Interviewer: The target is a DUF4376 domain-containing protein from Pseudomonadota: MGENQTKRHNNLRGGVYVKSIGKWFHSNDESRQQYTFLRTLDTLPPNLMWKTMDNSFVQLTKAILDELSLQLFLDEQADFTNAERHKAQMEQAESPLDYDFSDGWTETFAEVTDE

The starting nanobody is: EVQLVESGGGLVQAGGSLRLFCAASGFTLSNYDVAWLRQAPGKRREWVALIGTVGRPSYADSVRDRFTISRDNAKNTVSLQMNSLKPEDTAIYFCAAAFSRPGTVYNFEETADHWGQGTQVTVSS

Predicted structure:
Amino acid sequence: MGENQTKRHNNLRGGVYVKSIGKWFHSNDESRQQYTFLRTLDTLPPNLMWKTMDNSFVQLTKAILDELSLQLFLDEQADFTNAERHKAQMEQAESPLDYDFSDGWTETFAEVTDE
Amino acid sequence: EVQLVESGGGLVQAGGSLRLFCAASGFTLSNYDVAWLRQAPGKRREWVALIGTVGRPSYADSVRDRFTISRDNAKNTVSLQMNSLKPEDTAIYFCAAAFSRPGTVYNFEETADHWGQGTQVTVSS
């Protein structure tokens, strides 16, 4: 139970992939607050840059922020579904204390750069 | 004294090349993200190229494949090689250094710790 919630929590903070530019953005709570705030502005400040997880810089645009926010939502939905799948399977298991919660989570930056 | 100094600007014909240098004195660039920005007459200053502390470059679309930013921490410099120059590249070019920070937005106009005084690049047709 706690392992499932901890895995979901940490996985959602392991980065988010923005396909249109091929870059991983930080998905920790502080970064999410910044993305949310920036999306509320009518016009972004000029020359606004984000240092992405591979240490390169991307100029932020409303289009990038919109794509980023959508992908954060999709990753959250996928990992919520996976957590519910694991919960149901663990509850049907003969030995729930030995249940393996490790598979089915969305990708993180660390996972794709190691391989 | 703490300074960033640009050099290498000048007049060049369209299609030509220039190499700009940004030299730091009084501090070390190794922990700084460094940007080149430019300001054309009557226009807002815009970023051109950035290089992080691990040396990974980033470029504005208008200069990608024509400009190359590099850093040399031993010489305490950053350079910008500008090839295939166009009249629209005419501007004052500034280097700026910001202490490297993880996980936050960068606005070099507001957060740069050090700025050079600028070097003029003029590209004639």

How does it sit?

Designer: All structures and binding effects here are computed predictions, not laboratory measurements. Numbering is sequential along each chain, and residues are the nanobody's unless assigned to the target.

The nanobody gathers around target strand residues Met49, Lys51 and Phe57. In CDR3, Tyr106 touches all three, while Val105 rests against target Leu48 and Trp50. CDR2 covers target Asp54 through Phe57, and Asp33 in CDR1 forms a salt bridge with target Lys51. This design is our first reference.

Interviewer: What does Arg101Tyr do?

Designer: It ranks worse. Arg101, in CDR3, hydrogen-bonds to target Lys51 through its backbone, which tyrosine could also do. The mutant has no reliable pose, so contacts leave the loss unexplained.

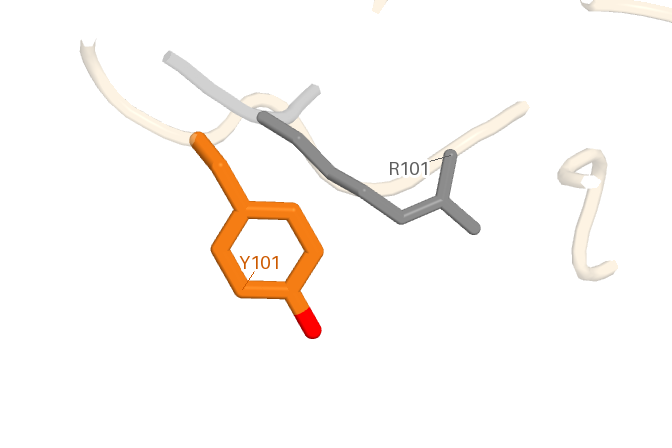
Arg101Tyr, with the old side chain gray and the new orange; target residues, blue in other close-ups, are too distant to appear. Dashes in these pictures mark polar contacts in a single prediction; the description keeps to bonds found in a majority of the models.

Interviewer: And Arg56Lys/Ser58Lys/Tyr106Gln?

Designer: Computed binding drops sharply. The original residues bond to target Asp54, Phe57, Met49 and Lys51, and the mutant cannot be placed confidently. No single substitution can be blamed.

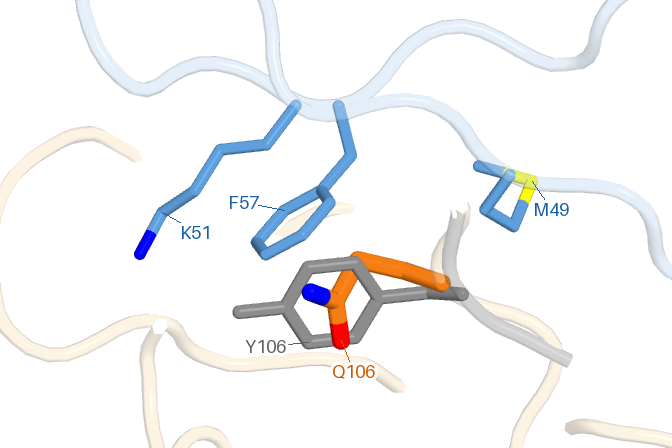
Tyr106Gln with target Met49, Lys51 and Phe57.

Interviewer: What about Tyr106Ala alone?

Designer: It scores below the reference, with an uncertain pose. A methyl group probably cannot replace the ring's packing against target Met49, Lys51 and Phe57.

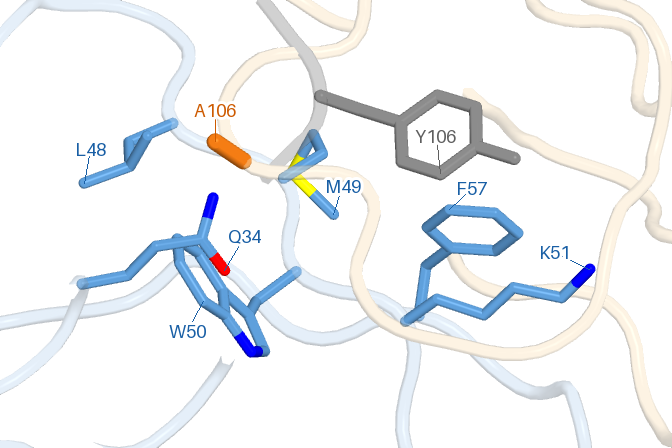
Tyr106Ala with target Met49, Trp50, Lys51 and Phe57.

Interviewer: Leu50Tyr?

Designer: The calculation disfavors it. This CDR2 leucine nestles against target Met49 and Phe57. Tyrosine may be too bulky there, though no dependable pose confirms that.

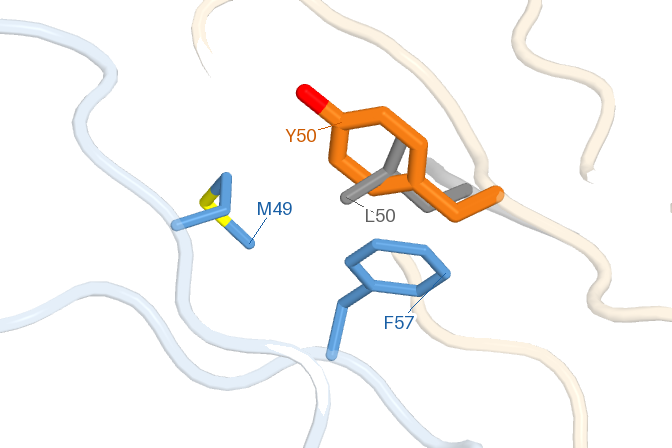
Leu50Tyr beside target Met49 and Phe57.

Interviewer: How does Ser58Gln/Val105Leu/Phe108Asn fare?

Designer: It ranks worse. In the reference, Ser58 bonds to the backbone of target Phe57, Val105 meets target Leu48 and Trp50, and Phe108 has no lasting contact. The mutant's placement is unresolved, as is the cause.

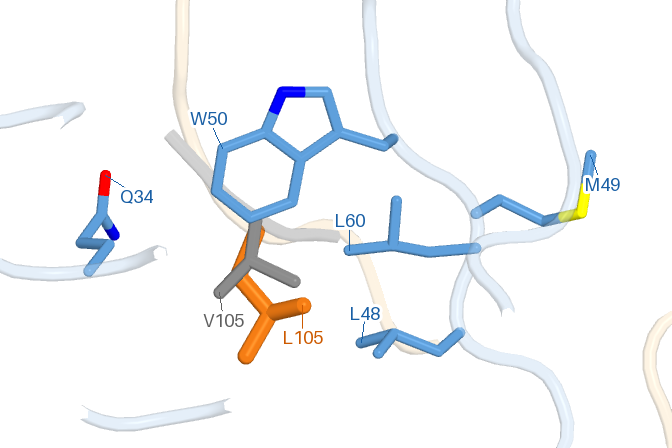
Val105Leu with target Gln34, Leu48 and Trp50.

Interviewer: And Tyr106Leu?

Designer: It scores about level, so the reference stays. Leucine keeps the backbone pairing with target Met49 and the packing against target Phe57. Hydrogen bonds from position 106 to target Lys51 and from Thr104 to target Gln34 disappear, suggesting both are dispensable here.

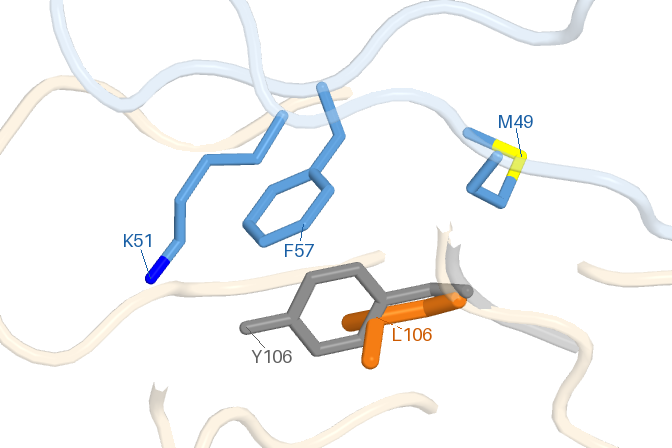
Tyr106Leu with target Met49, Lys51 and Phe57.

Interviewer: What happens with Arg56Val?

Designer: Computed binding goes up, and this becomes the reference. Arginine's salt bridge to target Asp54 is lost, but valine lies against target Asn55 and Ser56, and Asn107 now reaches target Leu48. A compact side chain may suit this spot better than a long, flexible one.

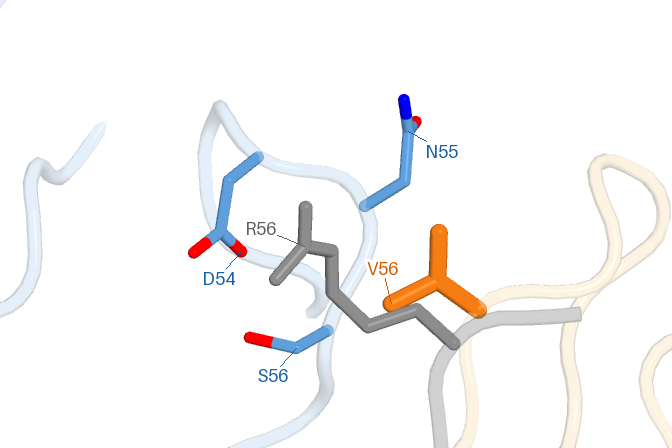
Arg56Val beside target Asp54, Asn55 and Ser56.

Interviewer: From there, Val56Tyr/Tyr106Phe?

Designer: That ranks far worse. Position 56 loses target Asn55, while phenylalanine lacks the hydroxyl for target Lys51 and stops packing against target Met49. Gly103 also loses its bond to target Gln34. Since leucine is tolerated at 106, the missing hydroxyl alone is an unlikely explanation.

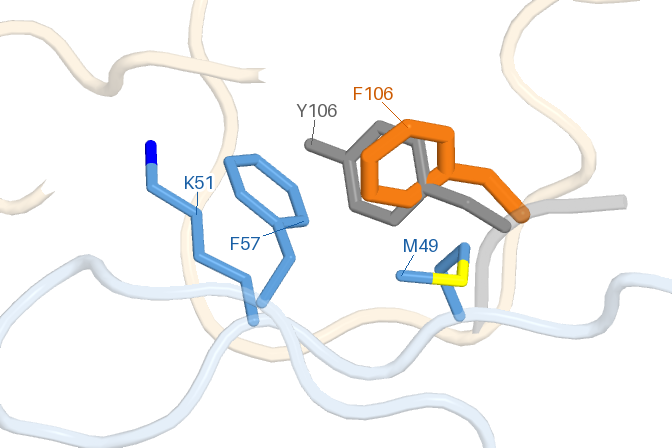
Tyr106Phe with target Met49, Lys51 and Phe57.

Interviewer: Gly103Ser/Val105Trp/Tyr106Phe?

Designer: It scores below the reference. Positions 103 and 105 lose their backbone bonds to target Gln34. Target Lys51 gains a backbone pairing with Thr104 but loses Asp33 and Ser100, so the loop seems to settle into a poorer arrangement.

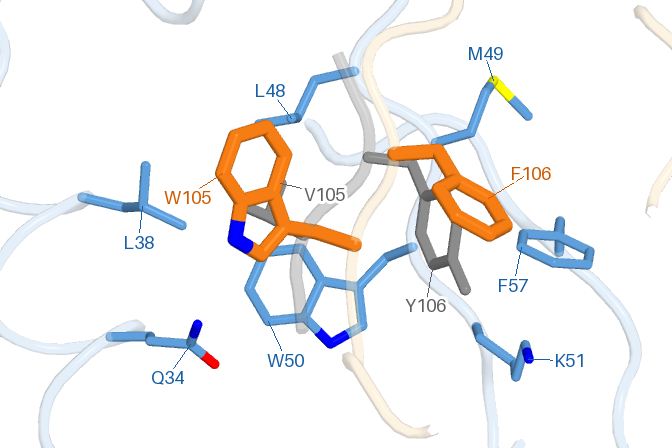
Val105Trp and Tyr106Phe with target Gln34, Leu48, Trp50 and Phe57.

Interviewer: What about Gly52Leu/Val56Thr/Ser58Phe?

Designer: The calculation strongly disfavors it and yields no trustworthy pose. The reference's small residues face target Asn55 through Phe57, so leucine and phenylalanine may crowd that strand.

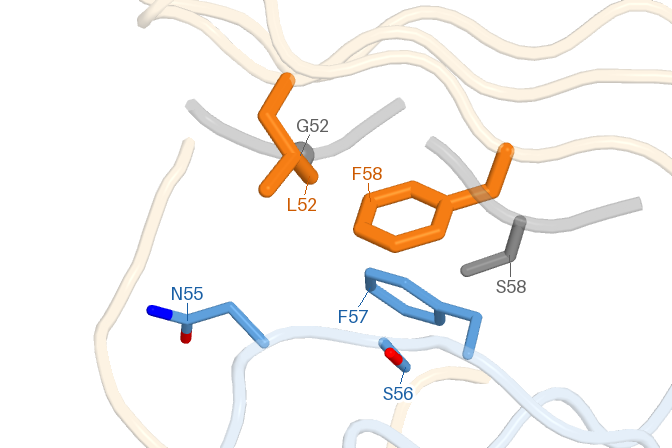
Gly52Leu and Ser58Phe beside target Asn55, Ser56 and Phe57.

Interviewer: And Gly52Ser/Val105Tyr?

Designer: It ranks better and becomes the reference. Where glycine only grazes target Phe57, serine contacts target Asn55. Tyr105 keeps valine's contacts with target Gln34, Leu48 and Trp50 while offering a broader surface. Asp33 adds packing against target Lys51, and Gly103 switches its bond from target Gln34 to target Ser31. Either substitution, or both, could be responsible.

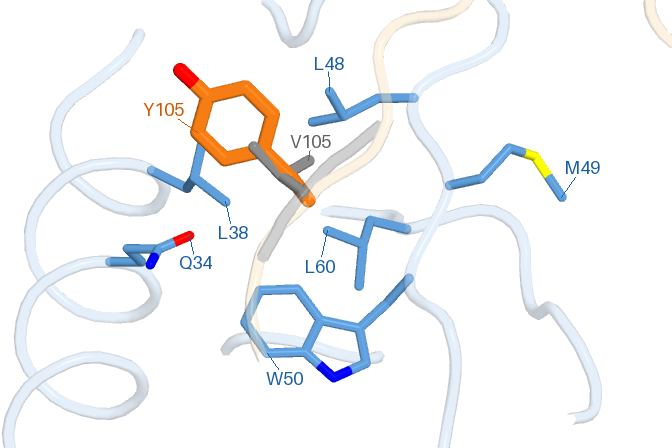
Val105Tyr with target Gln34, Leu38, Leu48 and Trp50.

Interviewer: Ser100Lys/Tyr106Met?

Designer: Computed binding falls steeply. Target Lys51 loses its hydrogen bond with Ser100, its packing with Tyr106 and its salt bridge with Asp33. Adding a positive charge near that lysine plausibly contributes.

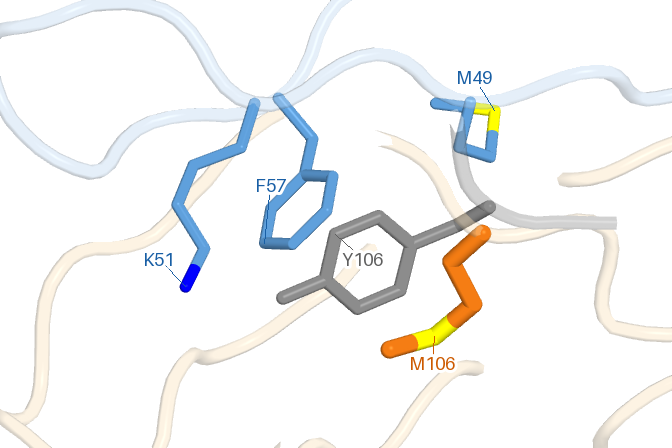
Tyr106Met with target Met49, Lys51 and Phe57.

Interviewer: How does Gly103Phe/Tyr106Asp/Asn107Met compare?

Designer: It scores far below the reference. Phe103 trades a bond to target Ser31 for contact with target His26, and Met107 adds target Pro45. However, Asp106 gives up packing against target Met49 and Lys51, which may outweigh those additions.

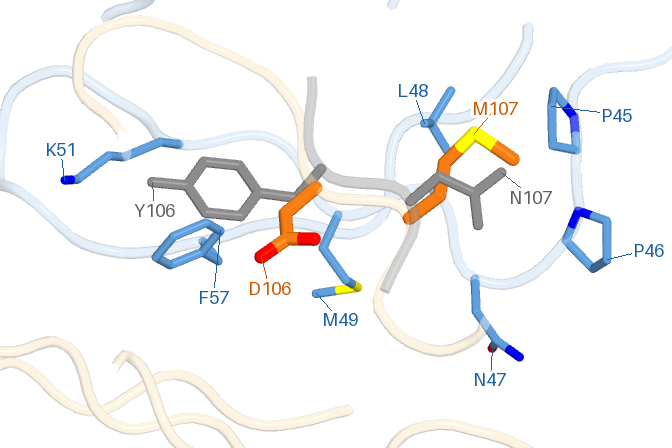
Tyr106Asp and Asn107Met with target Pro45, Leu48, Met49 and Phe57.

Interviewer: What does Ser58Trp/Thr104Lys do?

Designer: It is heavily disfavored by the calculation. Lys104 exchanges threonine's hydrogen bond to target Gln34 for packing there and a salt bridge with target Glu30. Trp58 leans on target Met49 and Phe57 but loses serine's bond to the latter's backbone, and framework Trp47 loses its bond to target Gln59. The new contacts apparently fail to compensate, though neither substitution is isolated.

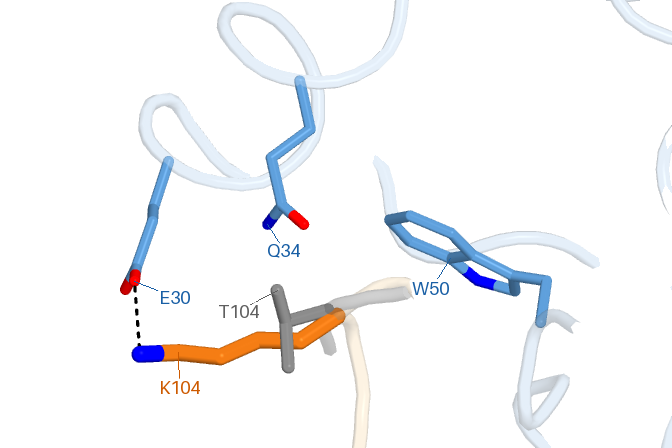
Thr104Lys with target Glu30, Gln34 and Trp50.

Interviewer: And Tyr106Asp by itself?

Designer: It ranks far worse. Of tyrosine's three partners, aspartate keeps only target Phe57, losing even the backbone pairing with target Met49, and Leu50 loses that methionine too. A short, charged side chain seems ill suited to this largely nonpolar patch.

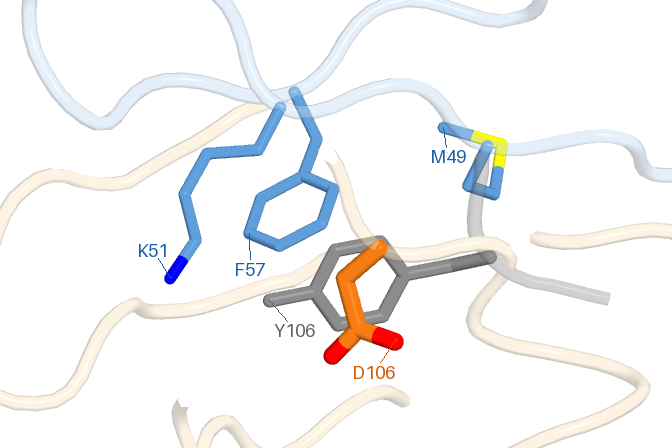
Tyr106Asp with target Met49, Lys51 and Phe57.

Interviewer: Leu50Tyr/Ser52Leu/Val54Asp?

Designer: Computed binding goes down a long way, and the mutant's position is uncertain. In the reference, Leu50 meets target Met49 and Phe57, while Ser52 and Val54 touch target Asn55. Leu50Tyr is already disfavored alone in the starting design, and extra bulk and charge nearby may compound the problem.

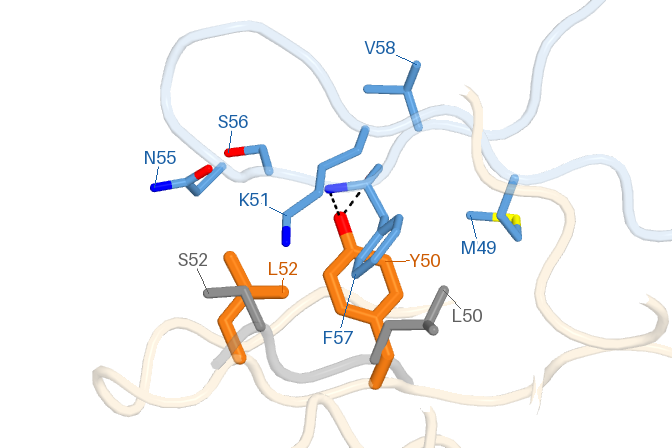
Leu50Tyr and Ser52Leu with target Met49, Lys51, Asn55 and Phe57.

Interviewer: What about Gly103Tyr/Thr104Gly/Glu110Arg?

Designer: It scores above the reference and replaces it. Tyr103 gives up glycine's bond to target Ser31 but spreads across target His26, Asn28 and Glu30. Gly104 loses threonine's bond to target Gln34 and only skims the surface. Meanwhile, the backbones of Arg101 and Pro102 bond to target Lys51 and His26 respectively, and Phe108 reaches target Phe57, although Tyr106 stops packing against target Met49. Glycine's flexibility may let the loop lay the new ring down. Position 110 has no persistent target contact before or after, so its role is unclear.

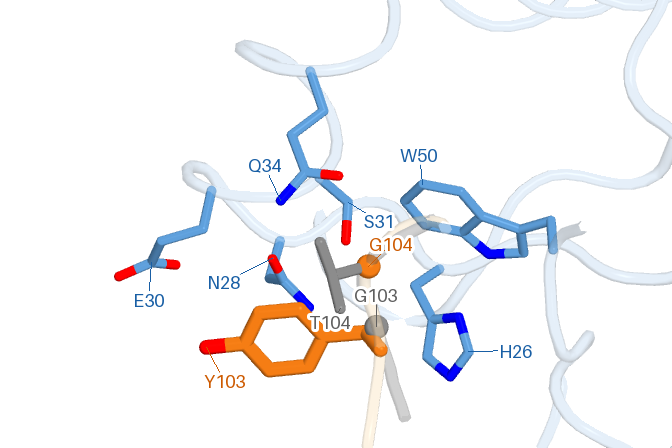
Gly103Tyr and Thr104Gly with target His26, Asn28, Glu30 and Gln34.

Interviewer: And Gly104Thr from there?

Designer: It ranks far worse. Threonine rests against target Lys51 and pairs with its backbone, where glycine makes little contact. But Pro102 loses its bond to target His26, Tyr103 leaves target Glu30, and Tyr105 loses its bond to target Gln34. This single substitution shows that glycine matters in this version of the loop, probably by letting its neighbors fit.

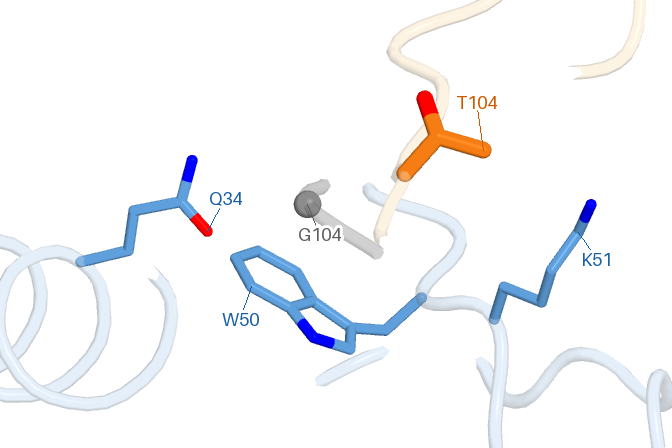
Gly104Thr with target Gln34, Trp50 and Lys51.

Interviewer: Which design ranks best overall?

Designer: The one carrying Gly52Ser/Arg56Val/Gly103Tyr/Thr104Gly/Val105Tyr/Glu110Arg, which ranks far better than the start and has a confidently predicted interface. Its sequence is: EVQLVESGGGLVQAGGSLRLFCAASGFTLSNYDVAWLRQAPGKRREWVALISTVGVPSYADSVRDRFTISRDNAKNTVSLQMNSLKPEDTAIYFCAAAFSRPYGYYNFERTADHWGQGTQVTVSS

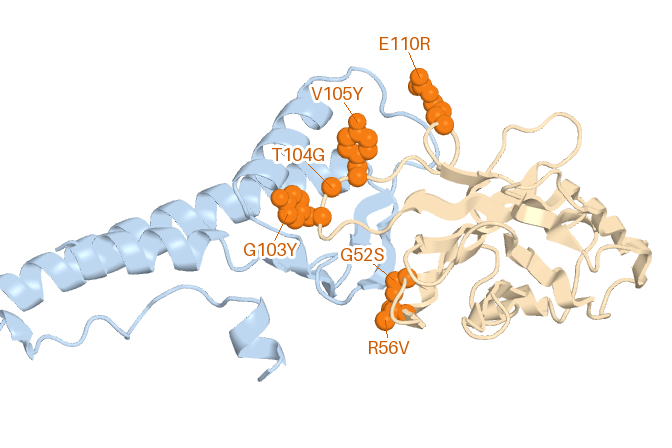
The final complex, with the target pale blue, the nanobody pale orange and the side chains that differ from the start as orange spheres.

Interviewer: So what does this target want from a binder?

Designer: The predictions favor a nonpolar core against target Met49 and Phe57, built from Trp47, Leu50 and Tyr106. Position 106 pairs with the target's backbone and seems to need a sizable hydrophobic side chain, with leucine matching tyrosine in the starting design. Beside that core, target Lys51 is best served by acidic Asp33 and the hydroxyl of Ser100.

In CDR2, they favor compact residues along target Asn55 through Phe57: Ser52, Val54, Val56 and Ser58. In CDR3, they favor tyrosines at 103 and 105 with glycine between them, one ring facing target His26, Asn28 and Glu30, the other target Leu48 and Trp50. Of those three, only the glycine's contribution is isolated.

They disfavor alanine or aspartate at 106, tyrosine at 50 or 101, and threonine between the two new rings. Mutants with large residues at 52 or 58, or lysine at 100, also rank worse, though always alongside other substitutions.